Side-chain replacements in an antibody Fv against a bacterial acylphosphatase

Target, a bacterial acylphosphatase: MRSSKIRVHAVYRGRIQGVGFRFTAQRYANEIGVTGYVKNLWSGQVEIVAEGEREKVETFLEKIKNGLLSRYIDDVETHYSEYTGAFRDFHVRF

Starting Fv, numbered sequentially along each chain (H: marks heavy, L: light, and target residues have no prefix): VH: QITLKESGPTLVKPTQTLTLTCTVSGFSLTSYNVHWIRQPPGKALEWLGVIAFNDKTKYNAAFMSRLTITKDNSKNQVVLTMNNMDPVDTATYYCARSSIPGELIDYWGQGTLVTVSS VL: DIQMTQSPSSLSASVGDRVTITCKASQDIDDELAWYQQKPGKAPKLLIYDGLIRFTGVPDRFSGSGYGTDFTFTISSLQPEDIATYFCQQYYNPSSTFGQGTKLEIK

Structure prediction before any mutation:
């Protein structure tokens, strides 16, 4: 059986800028094996786009939700879509 | 169903202050950002400003001296105030919501034409 | 400000034709570009975001491509209900800017 690849777009709210959120998310993505990016937004939100096999993308999101970053997150908005293959790594976007 | 609707005067005299209200439904103003955008007749859309879920505002530098955006989360209302109106400010005014992907606008109001004439 | 240059400004095509519209950004905006459809007297509707992702409920004849500065919107087989004005929006920064629009008509 082949696992399906997916794309997720997640926007985080909370006290999440200036606490190493972006670099921690990048480390998690590299460990788990998802591609995409993380970006600080002007409003104080943080945007993540992640692509990969569904199981890996879900593991990545779960690690952000329940790991070291969890105390900084007040809410998250999540949108799933079709895999694009547009990324070859997971990087910090400015 | 997600909706935004602009209301306010359709005719304003030069130098007067324009006040437009955007009434939203189907989402919370504590979760989404709302933008004001206008389109002068025959011209491109112009972004005016945004009010974020946490009440932060950002304005287009060309208009910031005369723009104020406020909101009342409990009334589901976002209010644009624009001072010192001029005939060149004649336009259709829209409010719109930022989507989950950050600053992407996913839902627009139908717009209201505001004419500024002497 | 990031300037968006959209072309053409108007376009006539026949039902079944492939239609292509372009937007060019004055600087690199990665993939942070959306395409909208607007019919007269109606609210704009989101069709494509992040350069190539179809919004919910959008027919697959609508597609987008591009990265960086040059972006393309395509209708693979024009339908009568596709008569509208189409425009792009960059959201790379909160001071969003828009293409001038392309008025699409059926011959």
């Amino acid at each position: 059986m082949r696992s399906s690849k997916i794309r997720v777009h997640a926007v985080y709210r909370g006290r999440i800028q200036g606490v190493g959120f972006r670099f921690t998310a990048q480390r998690y993505a590299n460990e788990i094996g998802v591609t995409g990016y993380v970006k600080n937004l002007w409003s104080g939100q943080v945007e993540i786009v992640a692509e990969g096999e569904r199981e890996k993308v879900e593991t990545f999101l779960e690690k952000i939700k329940n790991g070291l970053l969890s105390r900084y997150i007040d809410d998250v908005e999540t949108h799933y879509s079709e895999y694009t293959g547009a990324f070859r790594d997971f990087h910090v976007r400015f | 169903q997600i909706t935004l609707k602009e209301s306010g005067p359709t005719l304003v005299k030069p130098t007067q202050t324009l006040t437009l209200t955007c009434t939203v439904s189907g989402f919370s103003l504590t979760s989404y950002n709302v933008h004001w955008i206008r389109q002068p007749p025959g011209k491109a859309l112009e972004w005016l400003g945004v009010i974020a879920f946490n009440d932060k505002t950002k304005y287009n530098a060309a208009f910031m001296s005369r723009l104020t955006i406020t909101k009342d989360n409990s009334k589901n209302q976002v209010v644009l105030t624009m001072n010192n109106m001029d005939p060149v400010d004649t336009a259709t005014y829209y409010c719109a919501r930022s989507s989950i992907p950050g600053e992407l606008i996913d839902y627009w109001g139908q717009g209201t034409l505001v004419t500024v004439s002497s | 400000d990031i300037q968006m240059t959209q072309s053409p400004s108007s376009l006539s095509a026949s039902v079944g034709d492939r239609v292509t519209i372009t937007c060019k950004a004055s600087q690199d905006i990665d993939d942070e570009l959306a395409w909208y459809q607007q019919k007269p007297g109606k609210a704009p509707k989101l069709l494509i975001y992040d350069g190539l992702i179809r919004f919910t409920g959008v027919p697959d004849r609508f597609s987008g491509s591009g990265y960086g500065t040059d972006f393309t919107f395509t209708i693979s087989s024009l339908q009568p209900e596709d008569i509208a004005t189409y425009f792009c929006q960059q959201y790379y920064n909160p001071s969003s800017t828009f293409g001038q629009g392309t008025k699409l008509e059926i011959k």

All structures and binding changes described here were predicted computationally, not measured.

(1) With lysine in place of L:Ile53, the predicted affinity for the target fell sharply. This CDR-L2 isoleucine had rested against the target's Arg7. The variant could not be placed reliably on the target, so repulsion between lysine and arginine was only a plausible explanation. The starting design remained the current lead.

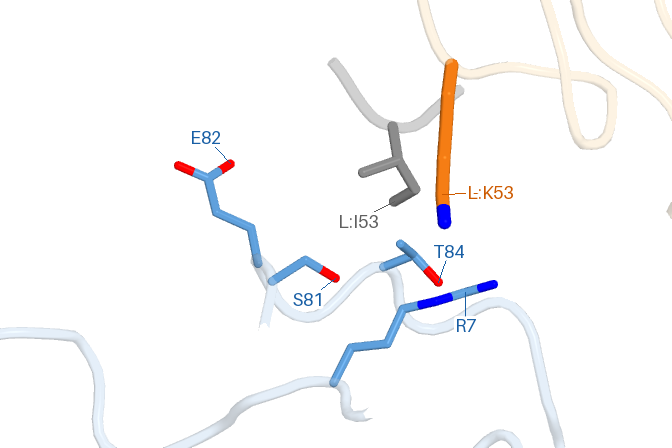
Lysine (orange) in place of L:Ile53 (gray), with target residues Arg7, Glu82 and Thr84 (blue). In every panel, a dashed line is a polar contact in that particular model; the text goes by what most predictions agree on, which may be fewer bonds.

(2) The variant with arginine in place of H:Pro101 gained predicted affinity. The proline, in CDR-H3, had lain against the target's His9. Arginine kept that contact and added a hydrogen bond to Tyr37 and a salt bridge to Glu47, while L:Glu32 gained a salt bridge to Arg93. These additions apparently outweighed the cost of a positive charge near Arg93, and the replacement was carried forward.

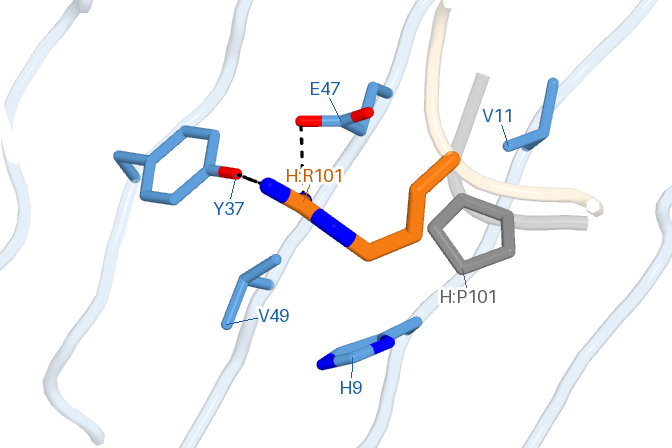
Arginine in place of H:Pro101, with the target's His9, Tyr37 and Glu47.

(3) As a variant of the current lead, the design with tyrosine in place of L:Asp30 was predicted to be a far stronger binder. This CDR-L1 position gave up its salt bridge to Arg93 but stayed against that side chain, and L:Tyr92 gained contact with Phe94. An aromatic ring can pair favorably with arginine's flat, charged end, which may explain a gain that came even as H:Arg101 lost its bonds to Tyr37 and Glu47. This variant became the current lead.

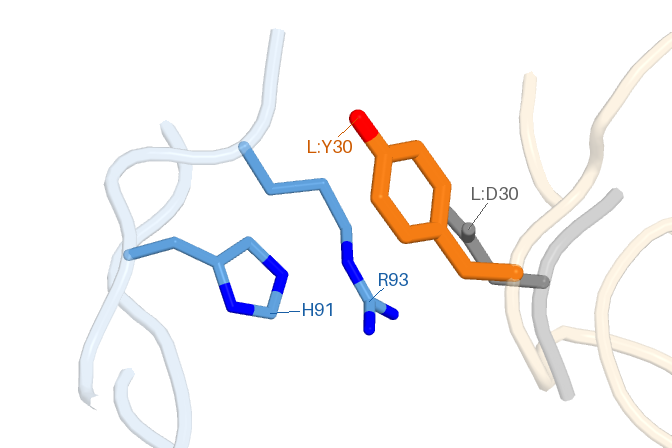
Tyrosine in place of L:Asp30, with the target's His91 and Arg93.

(4) Given threonine in place of L:Tyr30, the variant was expected to fall far short of the current lead in binding. Threonine still touched Arg93 and even formed a hydrogen bond to it, and the H:Gly102 backbone bonded to Glu47, but L:Tyr92 lost Phe94. A small polar side chain seemed a poor substitute for a broad ring, and tyrosine stayed.

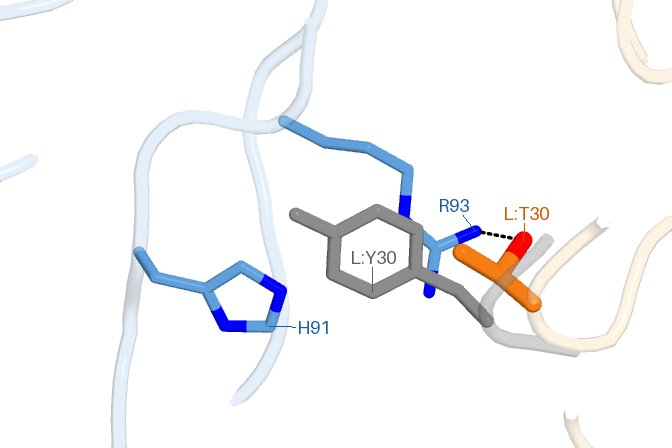
Threonine in place of L:Tyr30, with the target's His91 and Arg93.

(5) In the variant with proline in place of H:Ile100, modelled binding was about as strong as in the current lead. The CDR-H3 isoleucine had leaned on Glu77 and His79, whereas proline only grazed Val11 and Glu77. A new hydrogen bond from the H:Thr30 backbone to Arg13 may have offset the looser fit. Isoleucine was retained.

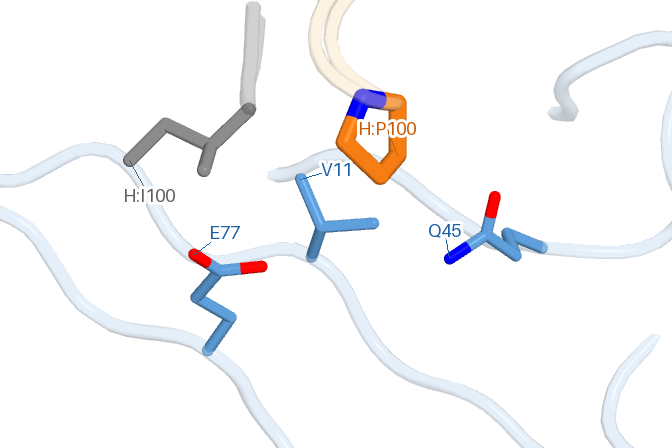
Proline in place of H:Ile100, with the earlier binder overlaid on the new pose beside the target's Val11, Gln45 and Glu77.

(6) With arginine in place of L:Tyr30, predicted engagement with the target weakened. The new side chain lay against Arg93, as tyrosine had, but brought like charges together. L:Tyr92 lost Phe94 and H:Ile100 lost Glu77, and new hydrogen bonds from H:Tyr32 to Glu77 and H:Arg101 to Tyr37 evidently did not compensate. The setback was smaller than with threonine, perhaps because arginine preserved some of the ring's flat surface. Tyrosine again stayed.

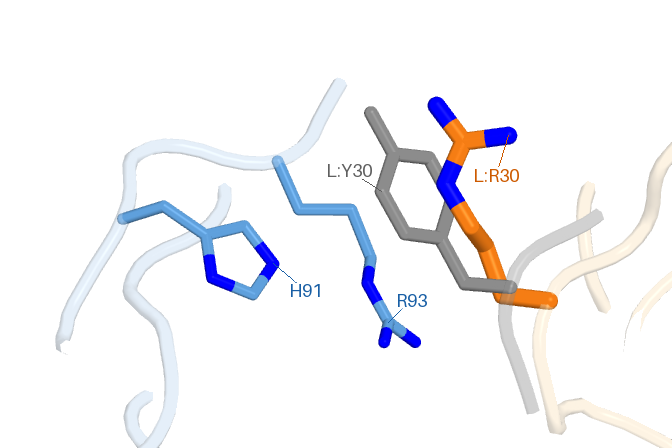
Arginine in place of L:Tyr30, with the target's His91 and Arg93.

(7) With proline in place of L:Asp31, the computed affinity dropped steeply. The CDR-L1 aspartate had formed a salt bridge with Arg93; proline met Phe87 instead, and the binder shifted on the target. New contacts appeared, including L:Tyr30 with Asp89 and L:Glu32 with His91, but H:Phe53 left Arg13 and Gln45, and H:Ser31 lost its backbone bond to Arg13. Either the missing charge or proline's constraint on the loop could have been responsible. The variant was dropped.

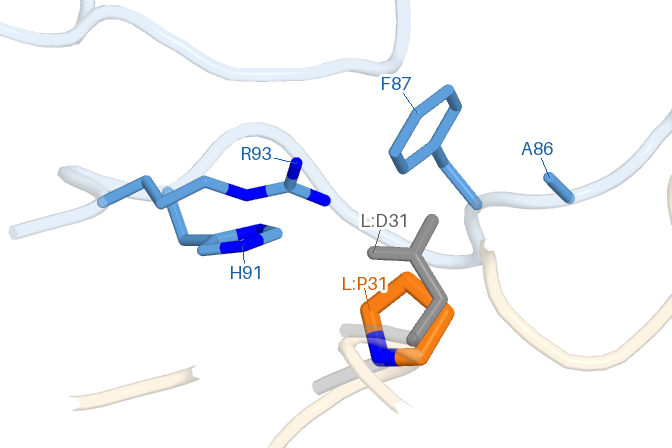
Proline in place of L:Asp31, with the earlier binder overlaid on the new pose beside the target's Phe87, His91 and Arg93.

(8) The variant with glutamine in place of H:Phe53 roughly kept its predicted affinity. The CDR-H2 ring had rested on Arg13 and Gln45, which glutamine only brushed, and the H:Ser31 backbone bond to Arg13 disappeared. These contacts therefore seemed to contribute little. The current lead was unchanged.

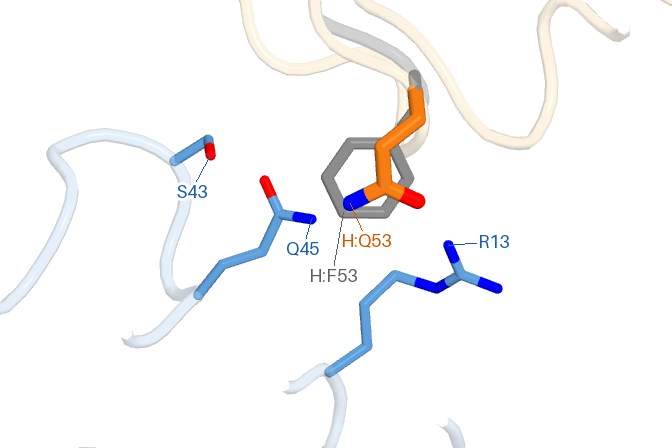
Glutamine in place of H:Phe53, with the target's Arg13, Ser43 and Gln45.

(9) The variant with histidine in place of H:Thr30 was predicted to be about as effective a binder as the current lead. This CDR-H1 position went from a marginal contact with Arg13 to a backbone hydrogen bond with it. That bond did not require histidine, having also appeared with threonine in variant 5. The replacement was not kept.

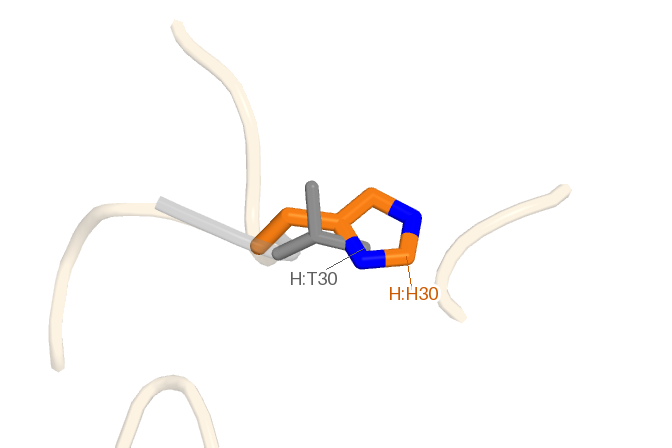
Histidine in place of H:Thr30, with no target residue near enough to be drawn.

(10) Given alanine in place of H:Thr57, the variant was expected to roughly equal the current lead in binding. Both residues made only glancing contact with Trp42, which was held by the CDR-H2 neighbors H:Val50, H:Ala52, H:Lys56 and H:Lys58. Trimming the side chain probably removed little that the target used. Threonine remained.

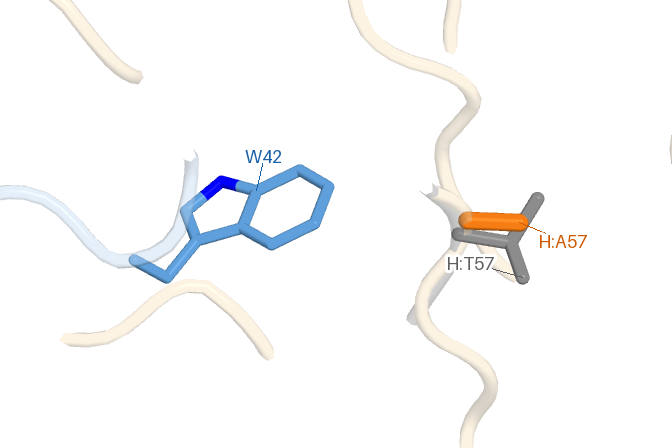
Alanine in place of H:Thr57, with the target's Trp42.

(11) In the variant with aspartate in place of H:Glu103, predicted binding was about as strong as in the current lead. The shorter acid preserved the hydrogen bond from CDR-H3 to Trp42 but no longer lay against that residue. The extra contact offered by glutamate thus appeared dispensable, though without a gain the current lead stood.

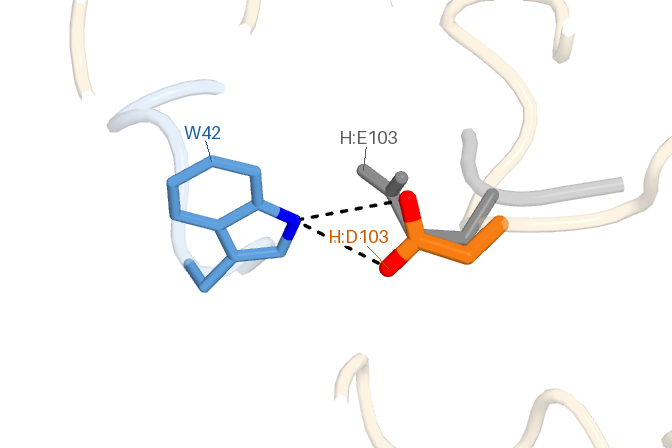
Aspartate in place of H:Glu103, with the target's Trp42.

(12) With arginine in place of H:Tyr32 and tryptophan in place of H:Phe53, modelled engagement with the target intensified. In CDR-H1, where tyrosine had lacked a steady partner, arginine formed a salt bridge with Glu77. Tryptophan kept phenylalanine's contacts with Arg13 and Gln45 and added hydrogen bonds to Ser43 and Gln45. Elsewhere, H:Ile100 reached Val11, and the backbones of H:Thr30 and H:Gly102 bonded to Arg13 and Glu47, respectively. This variant alone could not apportion the credit, and both replacements were carried forward.

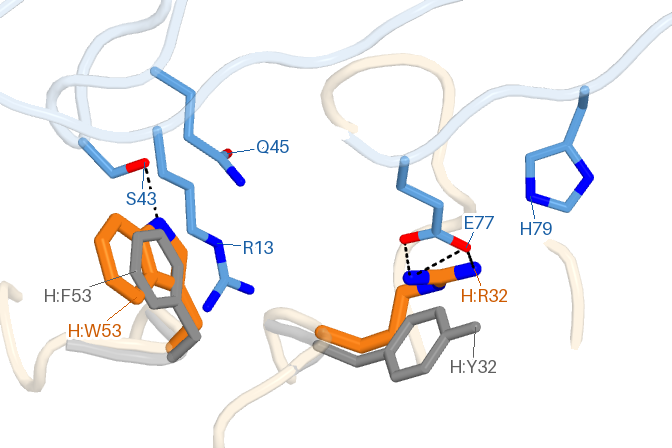
Arginine in place of H:Tyr32 and tryptophan in place of H:Phe53, with the target's Arg13, Ser43, Gln45 and Glu77.

(13) With phenylalanine back in place of H:Trp53, the predicted affinity stayed about where it was. The hydrogen bonds to Ser43 and Gln45 vanished, while the ring still rested on Arg13 and Gln45. Because H:Arg32 was still present, this reversal pointed to the arginine, and probably its salt bridge, as the main source of the preceding gain. The current lead kept tryptophan.

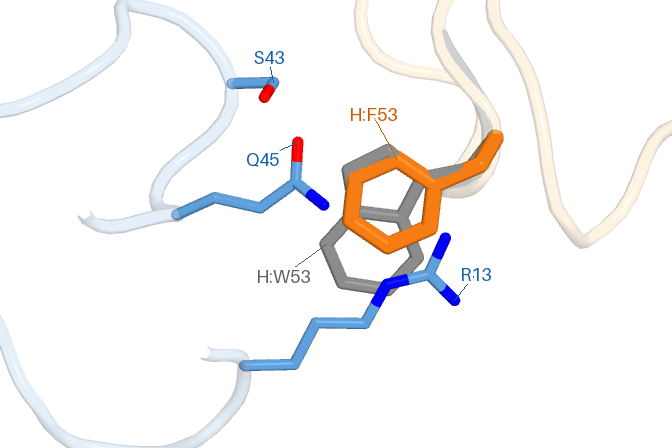
Phenylalanine in place of H:Trp53, with the target's Arg13, Ser43 and Gln45.

(14) The variant with proline in place of H:Ile100, now made on the newer lead, largely kept its computed affinity. Isoleucine had by then spread across His9, Val11, Glu77 and His79 on the target's strands, whereas proline held only Glu77. The contacts did not explain why that loss cost so little. Proline was not adopted.

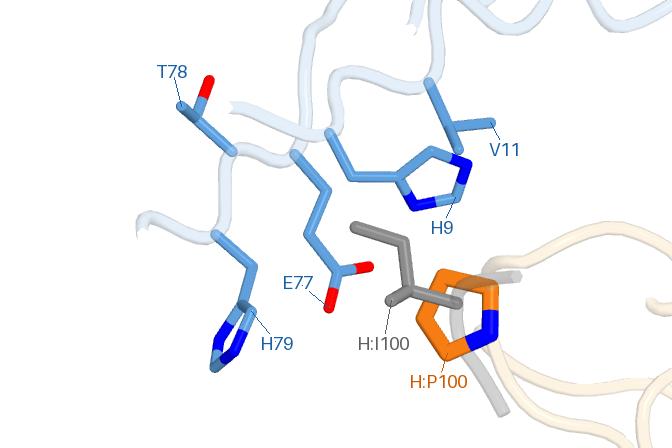
Proline in place of H:Ile100, with the target's His9, Val11, Glu77 and His79.

(15) As a variant of the current lead, the design with threonine in place of H:Ile100 was predicted to bind about equally well. Threonine, branched like isoleucine but smaller and polar, stayed against Val11 and Glu77, lost His79 and formed a hydrogen bond to His9. Together with the proline variants, this suggested a tolerant position. Isoleucine stayed.

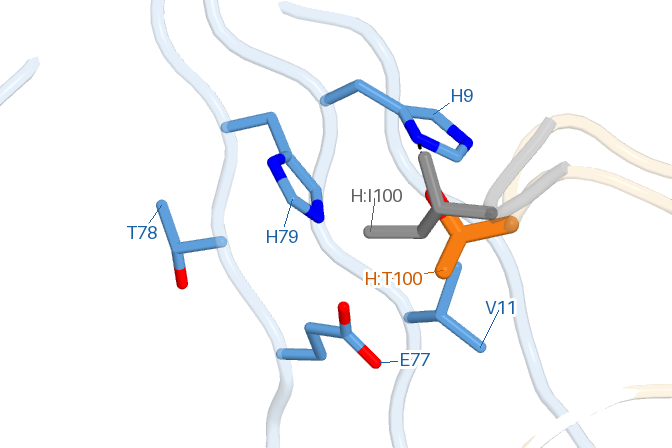
Threonine in place of H:Ile100, with the target's His9, Val11, Glu77 and His79.

(16) Given glycine in place of L:Asp31 and phenylalanine in place of L:Tyr92, the variant was expected to fall short of the current lead in binding. Glycine lost the salt bridge to Arg93 and found no stable contact. In CDR-L3, phenylalanine kept the backbone bond to Lys39 and the contact with Arg93, but lost tyrosine's hydrogen bond to the Phe94 backbone and its close fit against Lys39 and Phe94. Either replacement could have caused the decline, and neither was kept.

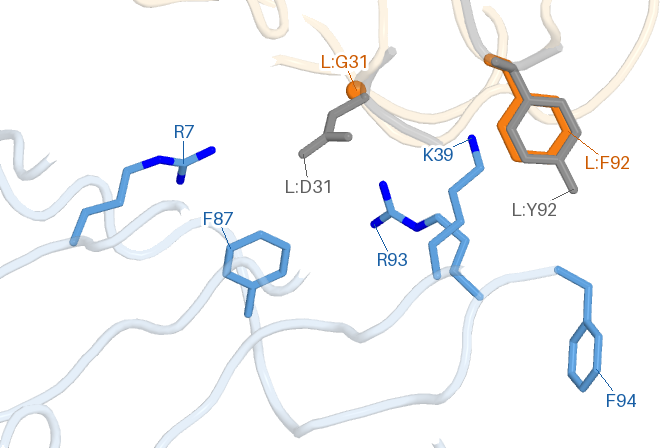
Glycine in place of L:Asp31 and phenylalanine in place of L:Tyr92, with the target's Lys39, Arg93 and Phe94.

(17) In the variant with tyrosine in place of L:Pro94, computed binding was about as strong as in the current lead. Both residues sat against Trp42 from CDR-L3, and the larger ring found no additional partner. Proline apparently supplied enough surface already, and it was retained.

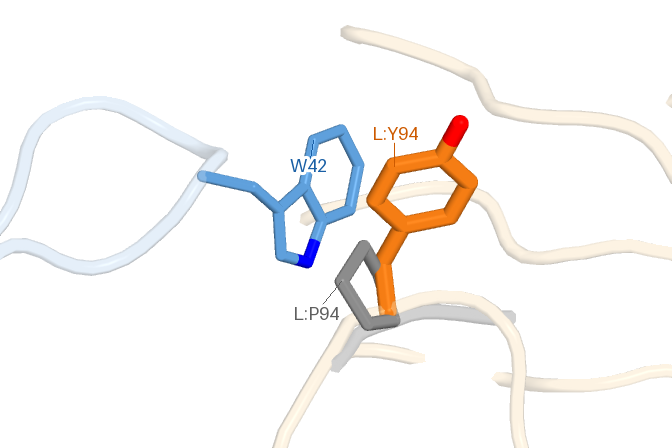
Tyrosine in place of L:Pro94, with the target's Trp42.

(18) With histidine in place of H:Asn33, predicted engagement with the target remained roughly steady. The CDR-H1 asparagine had skimmed Trp42, and histidine added only faint contacts with Ser43 and Gln45. H:Trp53 lost its hydrogen bonds to those two residues and H:Gly102 its backbone bond to Glu47, suggesting that these bonds mattered little. The replacement was not kept.

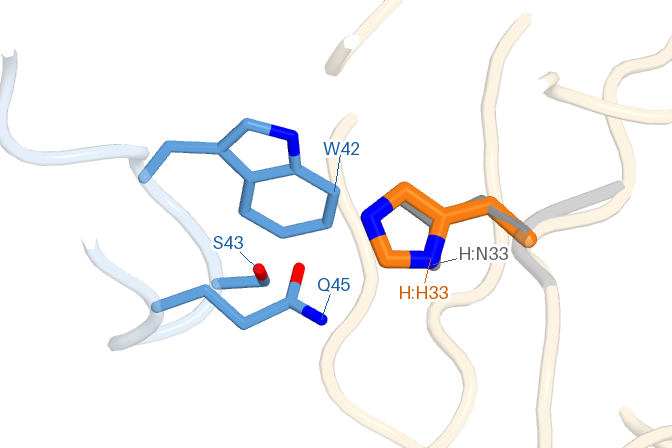
Histidine in place of H:Asn33, with the target's Trp42, Ser43 and Gln45.

The best design overall was variant 12, which combined H:Arg32, H:Trp53, H:Arg101 and L:Tyr30. It was predicted to bind far more strongly than the starting Fv. Its interface was modelled with confidence and again showed H:Arg101 bonded to Tyr37 and Glu47.

Final sequence: VH: QITLKESGPTLVKPTQTLTLTCTVSGFSLTSRNVHWIRQPPGKALEWLGVIAWNDKTKYNAAFMSRLTITKDNSKNQVVLTMNNMDPVDTATYYCARSSIRGELIDYWGQGTLVTVSS VL: DIQMTQSPSSLSASVGDRVTITCKASQDIYDELAWYQQKPGKAPKLLIYDGLIRFTGVPDRFSGSGYGTDFTFTISSLQPEDIATYFCQQYYNPSSTFGQGTKLEIK

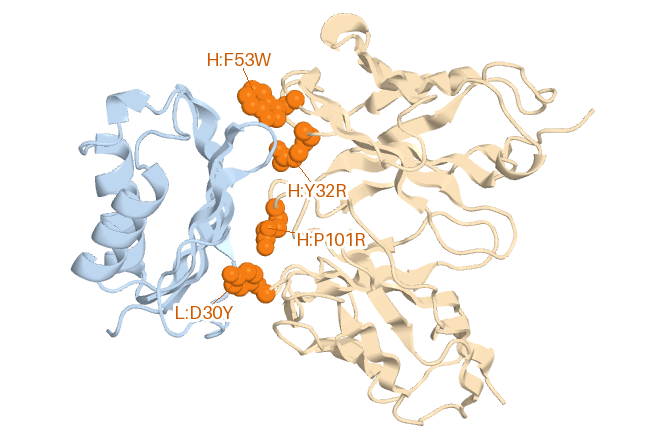
The whole final complex, with the target pale blue, the binder pale orange and the side chains that differ from the start as orange spheres.

For this target, the predictions favored surrounding Arg93 with aromatic and acidic side chains: tyrosine at L:30, aspartate at L:31 and, less certainly, tyrosine at L:92. On the heavy chain, they favored arginines facing the glutamates of the target's strands, at H:101 for Glu47 and H:32 for Glu77. Trp42 stayed cradled by CDR-H2, H:Glu103 and L:Pro94, where the replacements tried brought no gain, and H:53 and H:100 accepted quite different side chains. The predictions disfavored lysine at L:53 beside Arg7, aspartate, threonine or arginine at L:30, proline at L:31, and removing the L:Asp31 charge together with the L:Tyr92 hydroxyl.